Biochemist: A phenylalanine sits among small alanines at a largely helical site on our target, an HPt domain-containing protein from Arthrobacter.

The target sequence is: MPGADAAHRFAATYTRMLPARVERINQALDDGDDHQAMDAVLSLKISSAMVGALQMEQHCARLEDALARTDRTGAAAAGEDVTRHQAELEKVLRVPGNKLLPVQALDKEGCSTPNKTGTLESNQTH

The starting minibinder, 73 residues long, is: MDLEEKVYEAFEEVLPDFPEEDRKKIARIFIELAKQSGLSDEYAERILKTLKKAFKKNKKYYLKVFKDFLDDQ

The predicted pose of the binder on its target:
């Protein structure tokens, strides 16, 4: 099928390059190079939207906004969110079958879990 | 309007400088990603709206992402 192979390659490329793209963001933040950080995060942002990783796209948008305001504390926090979400995406995107997971699963993590309490009770009720 | 028609129109709007063949290829990639993920048409439209807004905001950077992908293929 035309397009299906290209879609698989795009998603596989996104998954394979995800650690390097997050590393590039973190390195630029560590160096205080906002221009390189902006470049790296915008690249990750649009790729995330293409594959339906809307929560990662939102973390990237927050980092983008923090960089535009020269908000170092906000940028560091958003960068940590990007790194944390990378680990979640790698688990999800490496599911056998080489298929994208439903966007609902990637959009919010735990799409049926309304509780805000982050304790043992939250873990048992999921 | 059909989801596929909306996708093609969106990429015509945001990638006017790409050759038509390349625009169609990128649009097809989005359509196939949505199908393979089992997304509802409504949810896929939400993603498409997000893409359009992001692209219009930072067009230069997003052209680079798509060109790099196409050149790698």
């Amino acid at each position: 099928m035309p397009g299906a192979d290209a879609a698989h390659r795009f998603a596989a490329t996104y998954t394979r390059m995800l650690p390097a793209r997050v590393e590039r963001i973190n390195q630029a933040l560590d160096d205080g190079d906002d221009h390189q950080a902006m470049d790296a995060v915008l690249s990750l942002k649009i790729s995330s939207a293409m594959v339906g990783a809307l929560q990662m796209e939102q973390h990237c948008a927050r980092l983008e906004d923090a960089l535009a305001r020269t908000d170092r504390t906000g940028a560091a926090a958003a960068g940590e969110d990007v790194t944390r979400h990378q680990a979640e995406l790698e688990k999800v995107l490496r599911v056998p079958g080489n298929k994208l997971l439903p966007v609902q699963a990637l959009d919010k993590e735990g799409c049926s879990t309304p509780n805000k309490t982050g304790t043992l009770e939250s873990n048992q009720t999921h | 309007m059909d989801l596929e028609e909306k996708v093609y129109e969106a990429f015509e709007e945001v990638l006017p400088d790409f050759p038509e063949e390349d625009r169609k290829k990128i649009a097809r990639i989005f359509i196939e990603l949505a199908k393979q993920s089992g997304l509802s048409d409504e949810y896929a439209e939400r993603i498409l709206k997000t893409l359009k807004k992001a692209f219009k905001k930072n067009k230069k950077y997003y052209l680079k992402v798509f060109k790099d992908f196409l050149d790698d293929q």

What evidence do we have?

Structural biologist: The structures are computed, and each verdict on binding rests on a predicted score for the interface, not a measurement.

Biochemist: Take I26M+Y43L+F66H in the binder. What do those residues touch, and what happens?

Structural biologist: Ile26 grazes target Met50, and Phe66 rests on target Ile46 and Met50. Tyr43 meets target Val103 and Gln104 and hydrogen-bonds to Asp107. The variant scores below the start, which remains the running best. No reliable pose emerges, and the three effects cannot be separated.

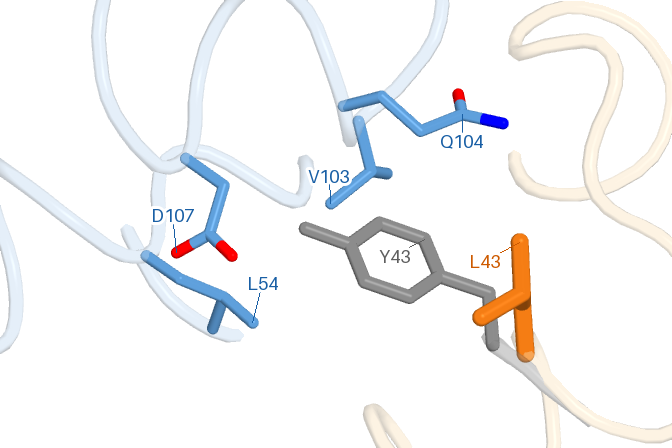
Y43L overlaid on the earlier pose near target Val103, Gln104 and Asp107, with the old side chain gray, the new orange and target residues blue. Only one of the repeated predictions is pictured each time, with dashes for its possible hydrogen bonds; the discussion ignores those that don't recur across predictions.

Biochemist: What about I47M+Y61W?

Structural biologist: Both lie on binder helix 3, Ile47 against target Leu54 and Val103, Tyr61 against target Asp39 and Leu42. The modelled interaction gets weaker, so neither is kept. The placement is uncertain, leaving no contacts to explain why.

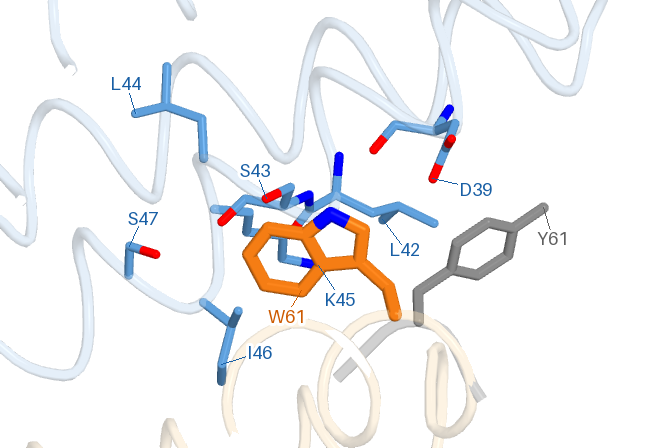
Y61W overlaid on the earlier pose near target Asp39 and Leu42.

Biochemist: And F30Y+N58K?

Structural biologist: Phe30, on helix 2, contacts target Met50, while Asn58 touches target Leu42 and hydrogen-bonds to Glu64. This scores below the start and is dropped. A hydroxyl beside methionine or a disrupted hydrogen bond could be costly, but without a dependable pose that is conjecture.

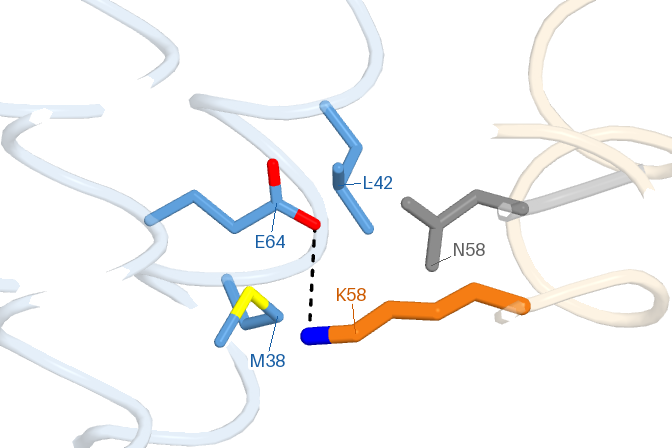
N58K with target Met38, Leu42 and Glu64.

Biochemist: How does Y62F fare?

Structural biologist: Tyr62 lies against target Leu42 and Ile46. The modelled interaction weakens, so tyrosine stays. Its hydroxyl apparently matters, though the complex is too uncertain to show how.

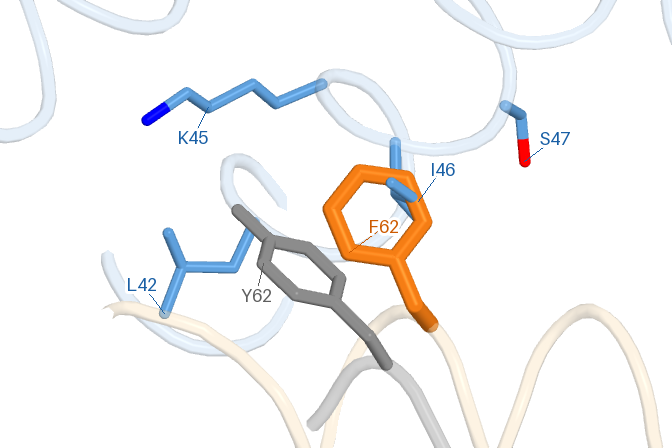
Y62F overlaid on the earlier pose near target Leu42 and Ile46.

Biochemist: What does A54D do?

Structural biologist: Ala54, on helix 3, just brushes target Lys45 and Ile46. The variant scores above the start and becomes the running best. Asp54 forms a salt bridge with target Lys45, which probably outweighs the like charge of target Glu64 nearby and some lost packing elsewhere.

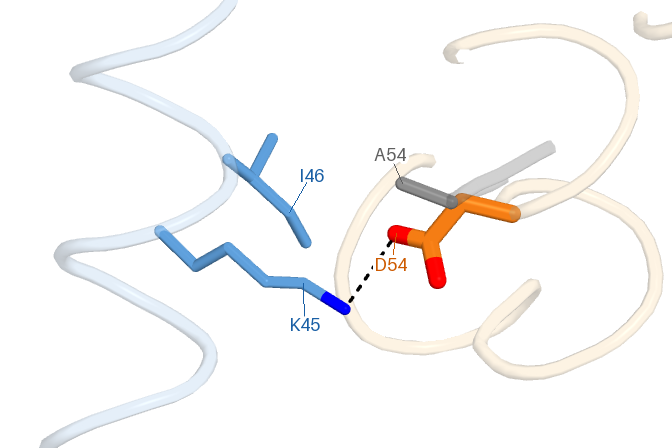
A54D with target Lys45 and Ile46.

Biochemist: On that background, R28I+Q36N+V65M?

Structural biologist: Arg28 skims target Gly3, Gln36 hydrogen-bonds to the backbone of target Ala4, and Val65 touches target Ile46. It scores below the running best and is discarded. With no trustworthy pose, the cause stays open.

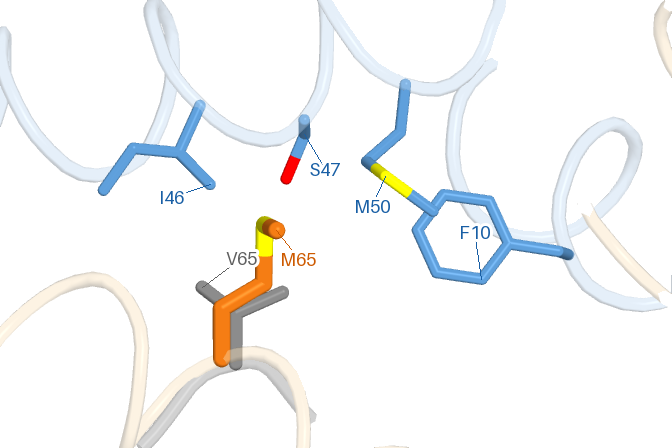
V65M overlaid on the earlier pose near target Phe10, Ile46 and Met50.

Biochemist: And E32F?

Structural biologist: Glu32, on helix 2, sits against target Gly3 and Ala4. The modelled interaction gets weaker, so glutamate stays. The ring meets target Ala4 and Ala7, which may offer too little surface to bury it.

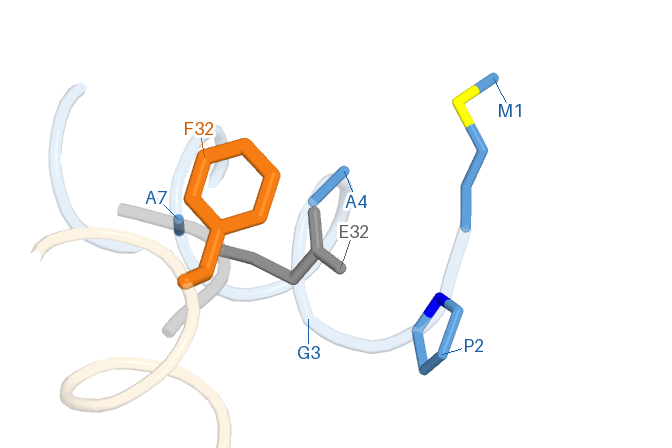
E32F with target Gly3, Ala4 and Ala7.

Biochemist: What happens with L33F+F66Y?

Structural biologist: Leu33 nestles among target Ala7, Phe10, Met50 and Val51, and Phe66 touches that same methionine. The pair scores far below the running best and is rejected. No convincing pose results. Extra bulk or polarity may disturb this hydrophobic patch, but neither mutation is isolated.

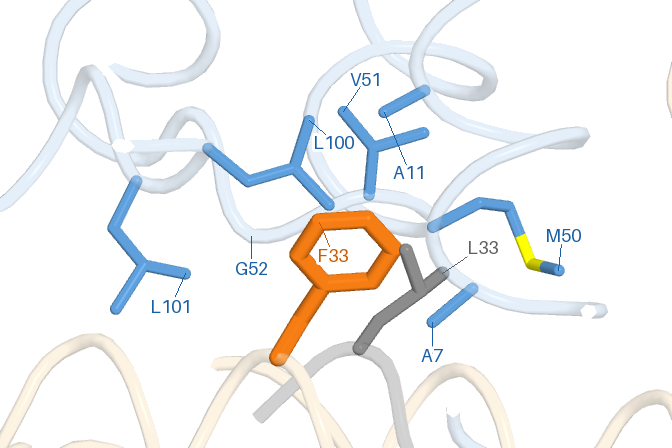
L33F with target Ala7, Met50 and Val51.

Biochemist: How about Y43M?

Structural biologist: Tyr43 now only grazes target Gln104. The variant scores about level, and the running best stands. Met43 reaches target Leu54, and binder Ser37 and Leu39 gain contact with target Gln104, without a net benefit.

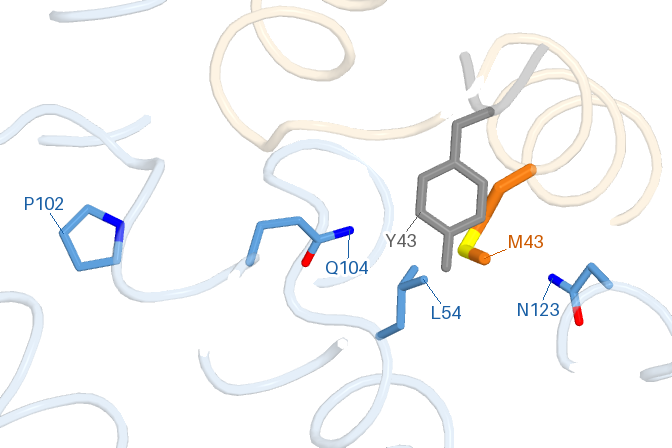
Y43M with target Leu54 and Gln104.

Biochemist: And Q36E+T50K?

Structural biologist: Gln36 has its hydrogen bond to the backbone of target Ala4, and Thr50 lightly touches target Glu57. The modelled interaction gets stronger, and both mutations carry forward. Glu36 lies against target His8 and hydrogen-bonds to it, binder Ile29 gains target Ala7, and Lys50 has no lasting partner. The histidine contact is a plausible cause, though the credit cannot be divided.

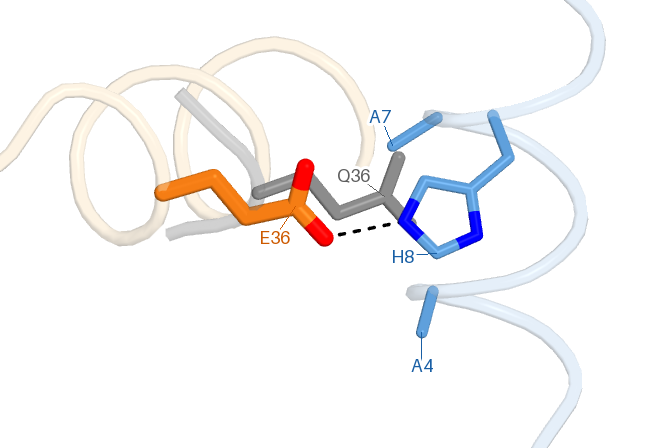
Q36E with target Ala4, Ala7 and His8.

Biochemist: What of A34R+V65F+F69W?

Structural biologist: Ala34 makes no consistent target contact. On helix 3, Val65 meets target Ser43 and Ile46, and Phe69 meets target Arg9 and Phe10. This scores far above the running best and replaces it. Phe65 spans target Phe10, Ile46 and Ser47, Trp69 also leans on target Phe10, and Arg34 stays unengaged. Binder Ile29, Tyr62 and Phe66 gain hydrophobic contacts, while Tyr61 loses a hydrogen bond to target Asp39. The larger aromatics probably fill the space around target Phe10 better, but no mutation here is tested alone.

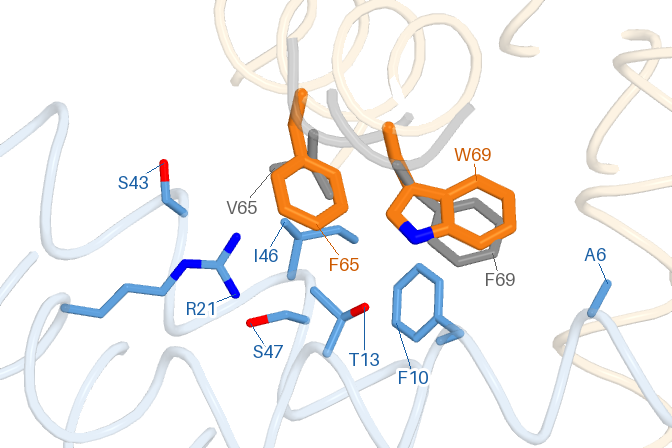
V65F+F69W with target Phe10, Ile46 and Ser47.

Biochemist: From there, S37L+N58R+D71K?

Structural biologist: Ser37 and Asp71 lack stable target contacts, while Asn58 touches target Leu42 and hydrogen-bonds to Glu64. The modelled interaction becomes much weaker, so none is kept. Leu37 reaches target Leu101 and Val103, Arg58 salt-bridges target Glu64, and Lys71 finds no partner. However, binder Tyr62 loses target Leu42, so arginine may disturb its neighbours, though the contacts hardly explain so large a drop.

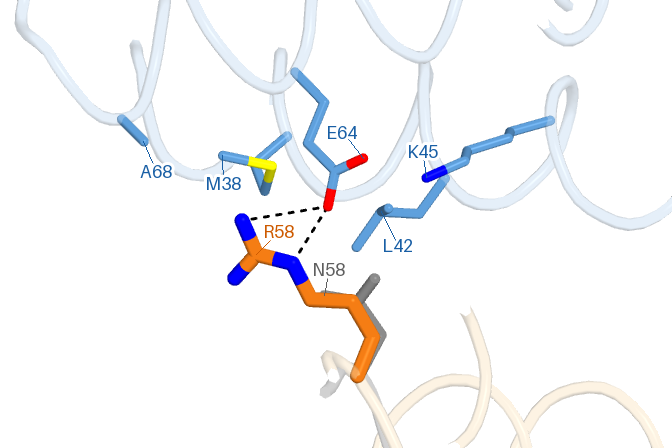
N58R with target Met38, Leu42 and Glu64.

Biochemist: What does R28E do?

Structural biologist: Arg28, on helix 2, rests on target Gly3. The variant scores below the running best, so arginine stays. Glu28 scarcely reaches that glycine, suggesting that length helps, although the reversed charge could also matter.

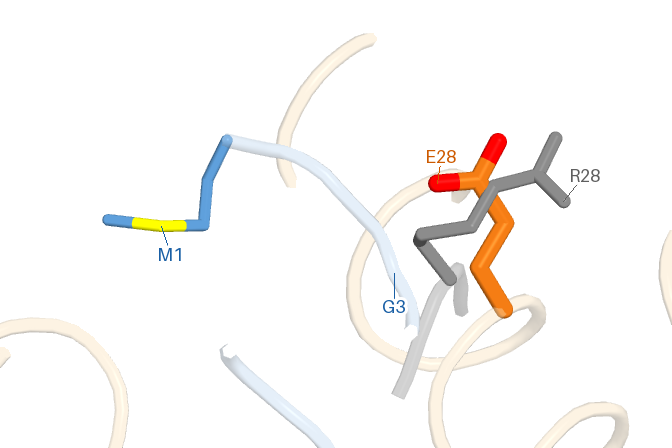
R28E with target Met1 and Gly3.

Biochemist: And S37L+D68N?

Structural biologist: Neither Ser37 nor Asp68 holds a target contact. The modelled interaction is essentially unchanged, and the running best stays. Leu37 picks up target Val103 to no evident advantage, and Asn68 remains free.

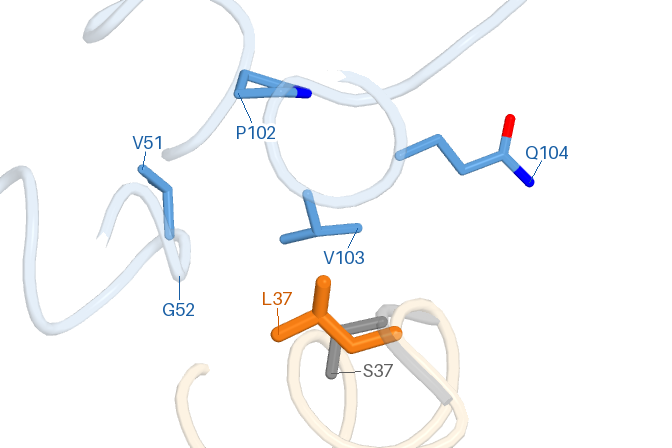
S37L with target Val51 and Val103.

Biochemist: How does L51P fare?

Structural biologist: Leu51, within helix 3, presses against target Ile46. The variant scores far below the running best and is dropped. Pro51 loses that contact, the binder shifts, and its Ile29 leaves target Ala7 and Phe10. Proline lacks a backbone amide hydrogen and probably distorts the helix.

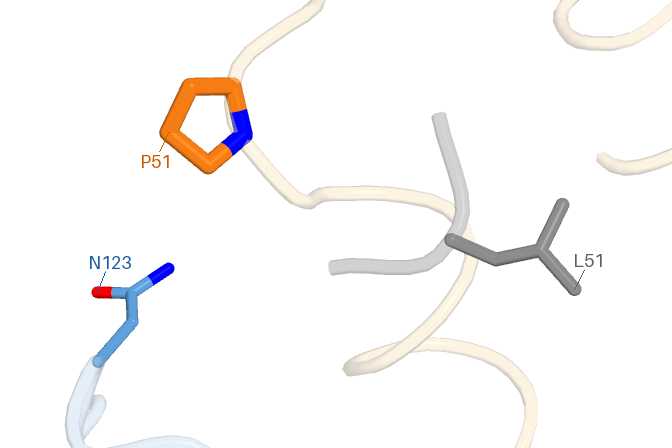
L51P with target Asn123, the old binder overlaid on the new pose.

Biochemist: What about S37L+K49L+D68N?

Structural biologist: None of the original residues engages the target steadily. This scores about the same as the running best and is not adopted. Leu37 touches target Leu100, and binder Lys64 gains a salt bridge to target Asp39, while Leu49 and Asn68 lack partners. These positions seem tolerant.

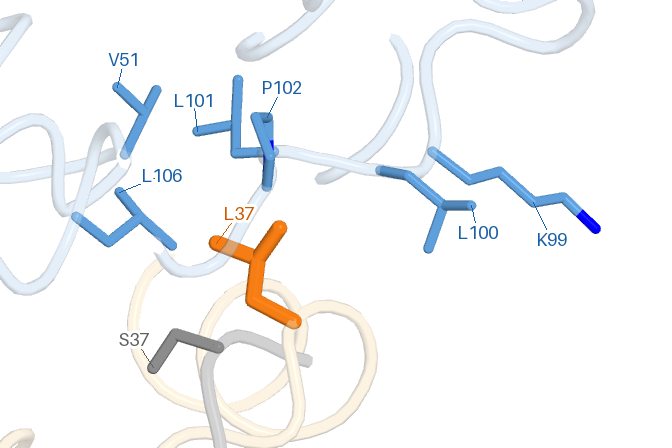
S37L with target Val51 and Leu100.

Biochemist: And R28E+N58R?

Structural biologist: Arg28 contacts target Gly3, and Asn58 contacts target Leu42 and Glu64. The modelled interaction weakens, so both are left out. Glu28 again only skims the glycine. Arg58 salt-bridges target Glu64, but binder Lys57 loses its own bridge there, suggesting a mere exchange. Since R28E alone is unfavourable, arginine's share is unclear.

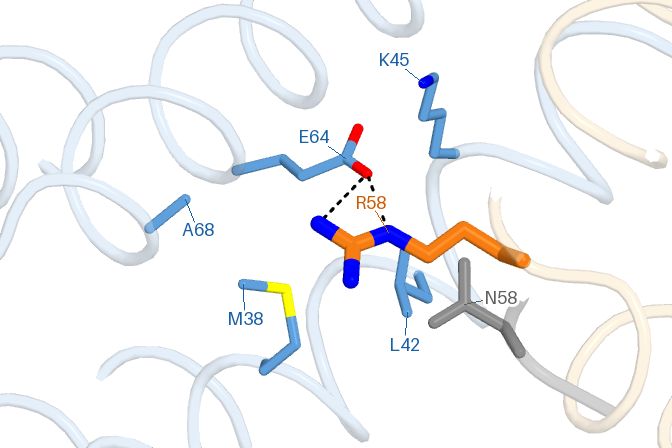
N58R with target Leu42, Lys45 and Glu64.

Biochemist: What happens with I26A?

Structural biologist: Ile26, on helix 2, makes glancing contact with target Met50. The variant scores far below the running best and is set aside. Ala26 still grazes that methionine, but binder Ile29 loses it. Isoleucine may support the binder's own core, holding helix 2 in position.

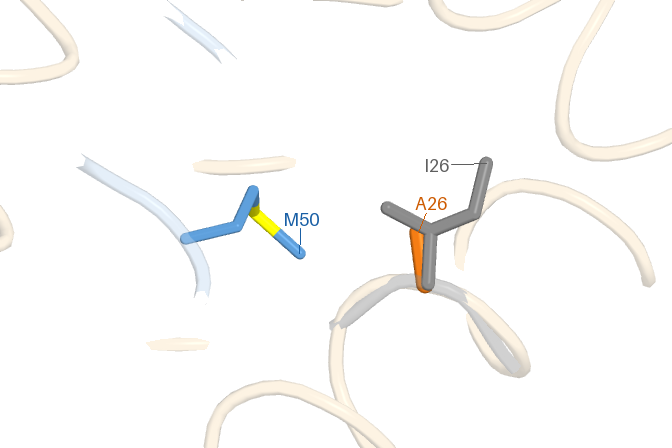
I26A with target Met50.

Biochemist: Which design is best overall?

Structural biologist: The one carrying A34R+Q36E+T50K+A54D+V65F+F69W, which scores far above the start and has a confidently predicted interface.

Its sequence is: MDLEEKVYEAFEEVLPDFPEEDRKKIARIFIELRKESGLSDEYAERILKKLKKDFKKNKKYYLKFFKDWLDDQ

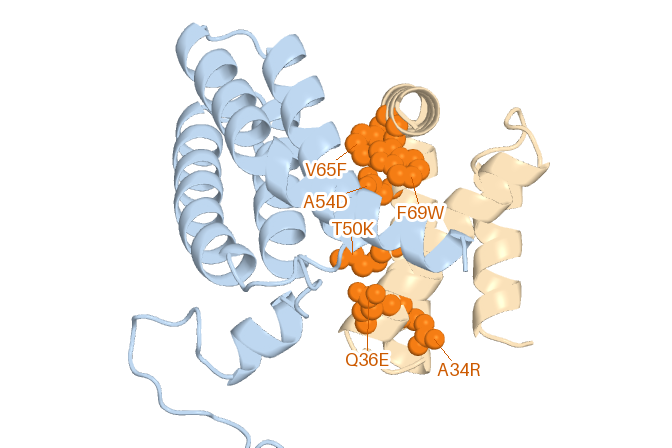
The final complex, with the target pale blue, the binder pale orange and side chains that differ from the start as orange spheres.

Biochemist: So what does this target want from a binder?

Structural biologist: The predictions favor hydrophobic cover over target Phe10, Ile46 and Met50. The binder supplies it with aliphatic Ile29, Leu33 and Leu51 and aromatic Phe30, Tyr62, Phe65, Phe66 and Trp69, probably braced by Ile26. Around that patch, they favor matched polar partners: binder Asp54 for target Lys45, binder Lys57 and Asn58 for target Glu64, and possibly binder Glu36 for target His8.

In the binder, they argue against proline at 51, alanine at 26, glutamate at 28, phenylalanine at 32 and removing the hydroxyl at 62. Long basic residues at 58, more bulk at 33 and polar rings at 66 are suspect too, though seen only in combinations. Extra contacts from 37 or 43 bring no predicted gain.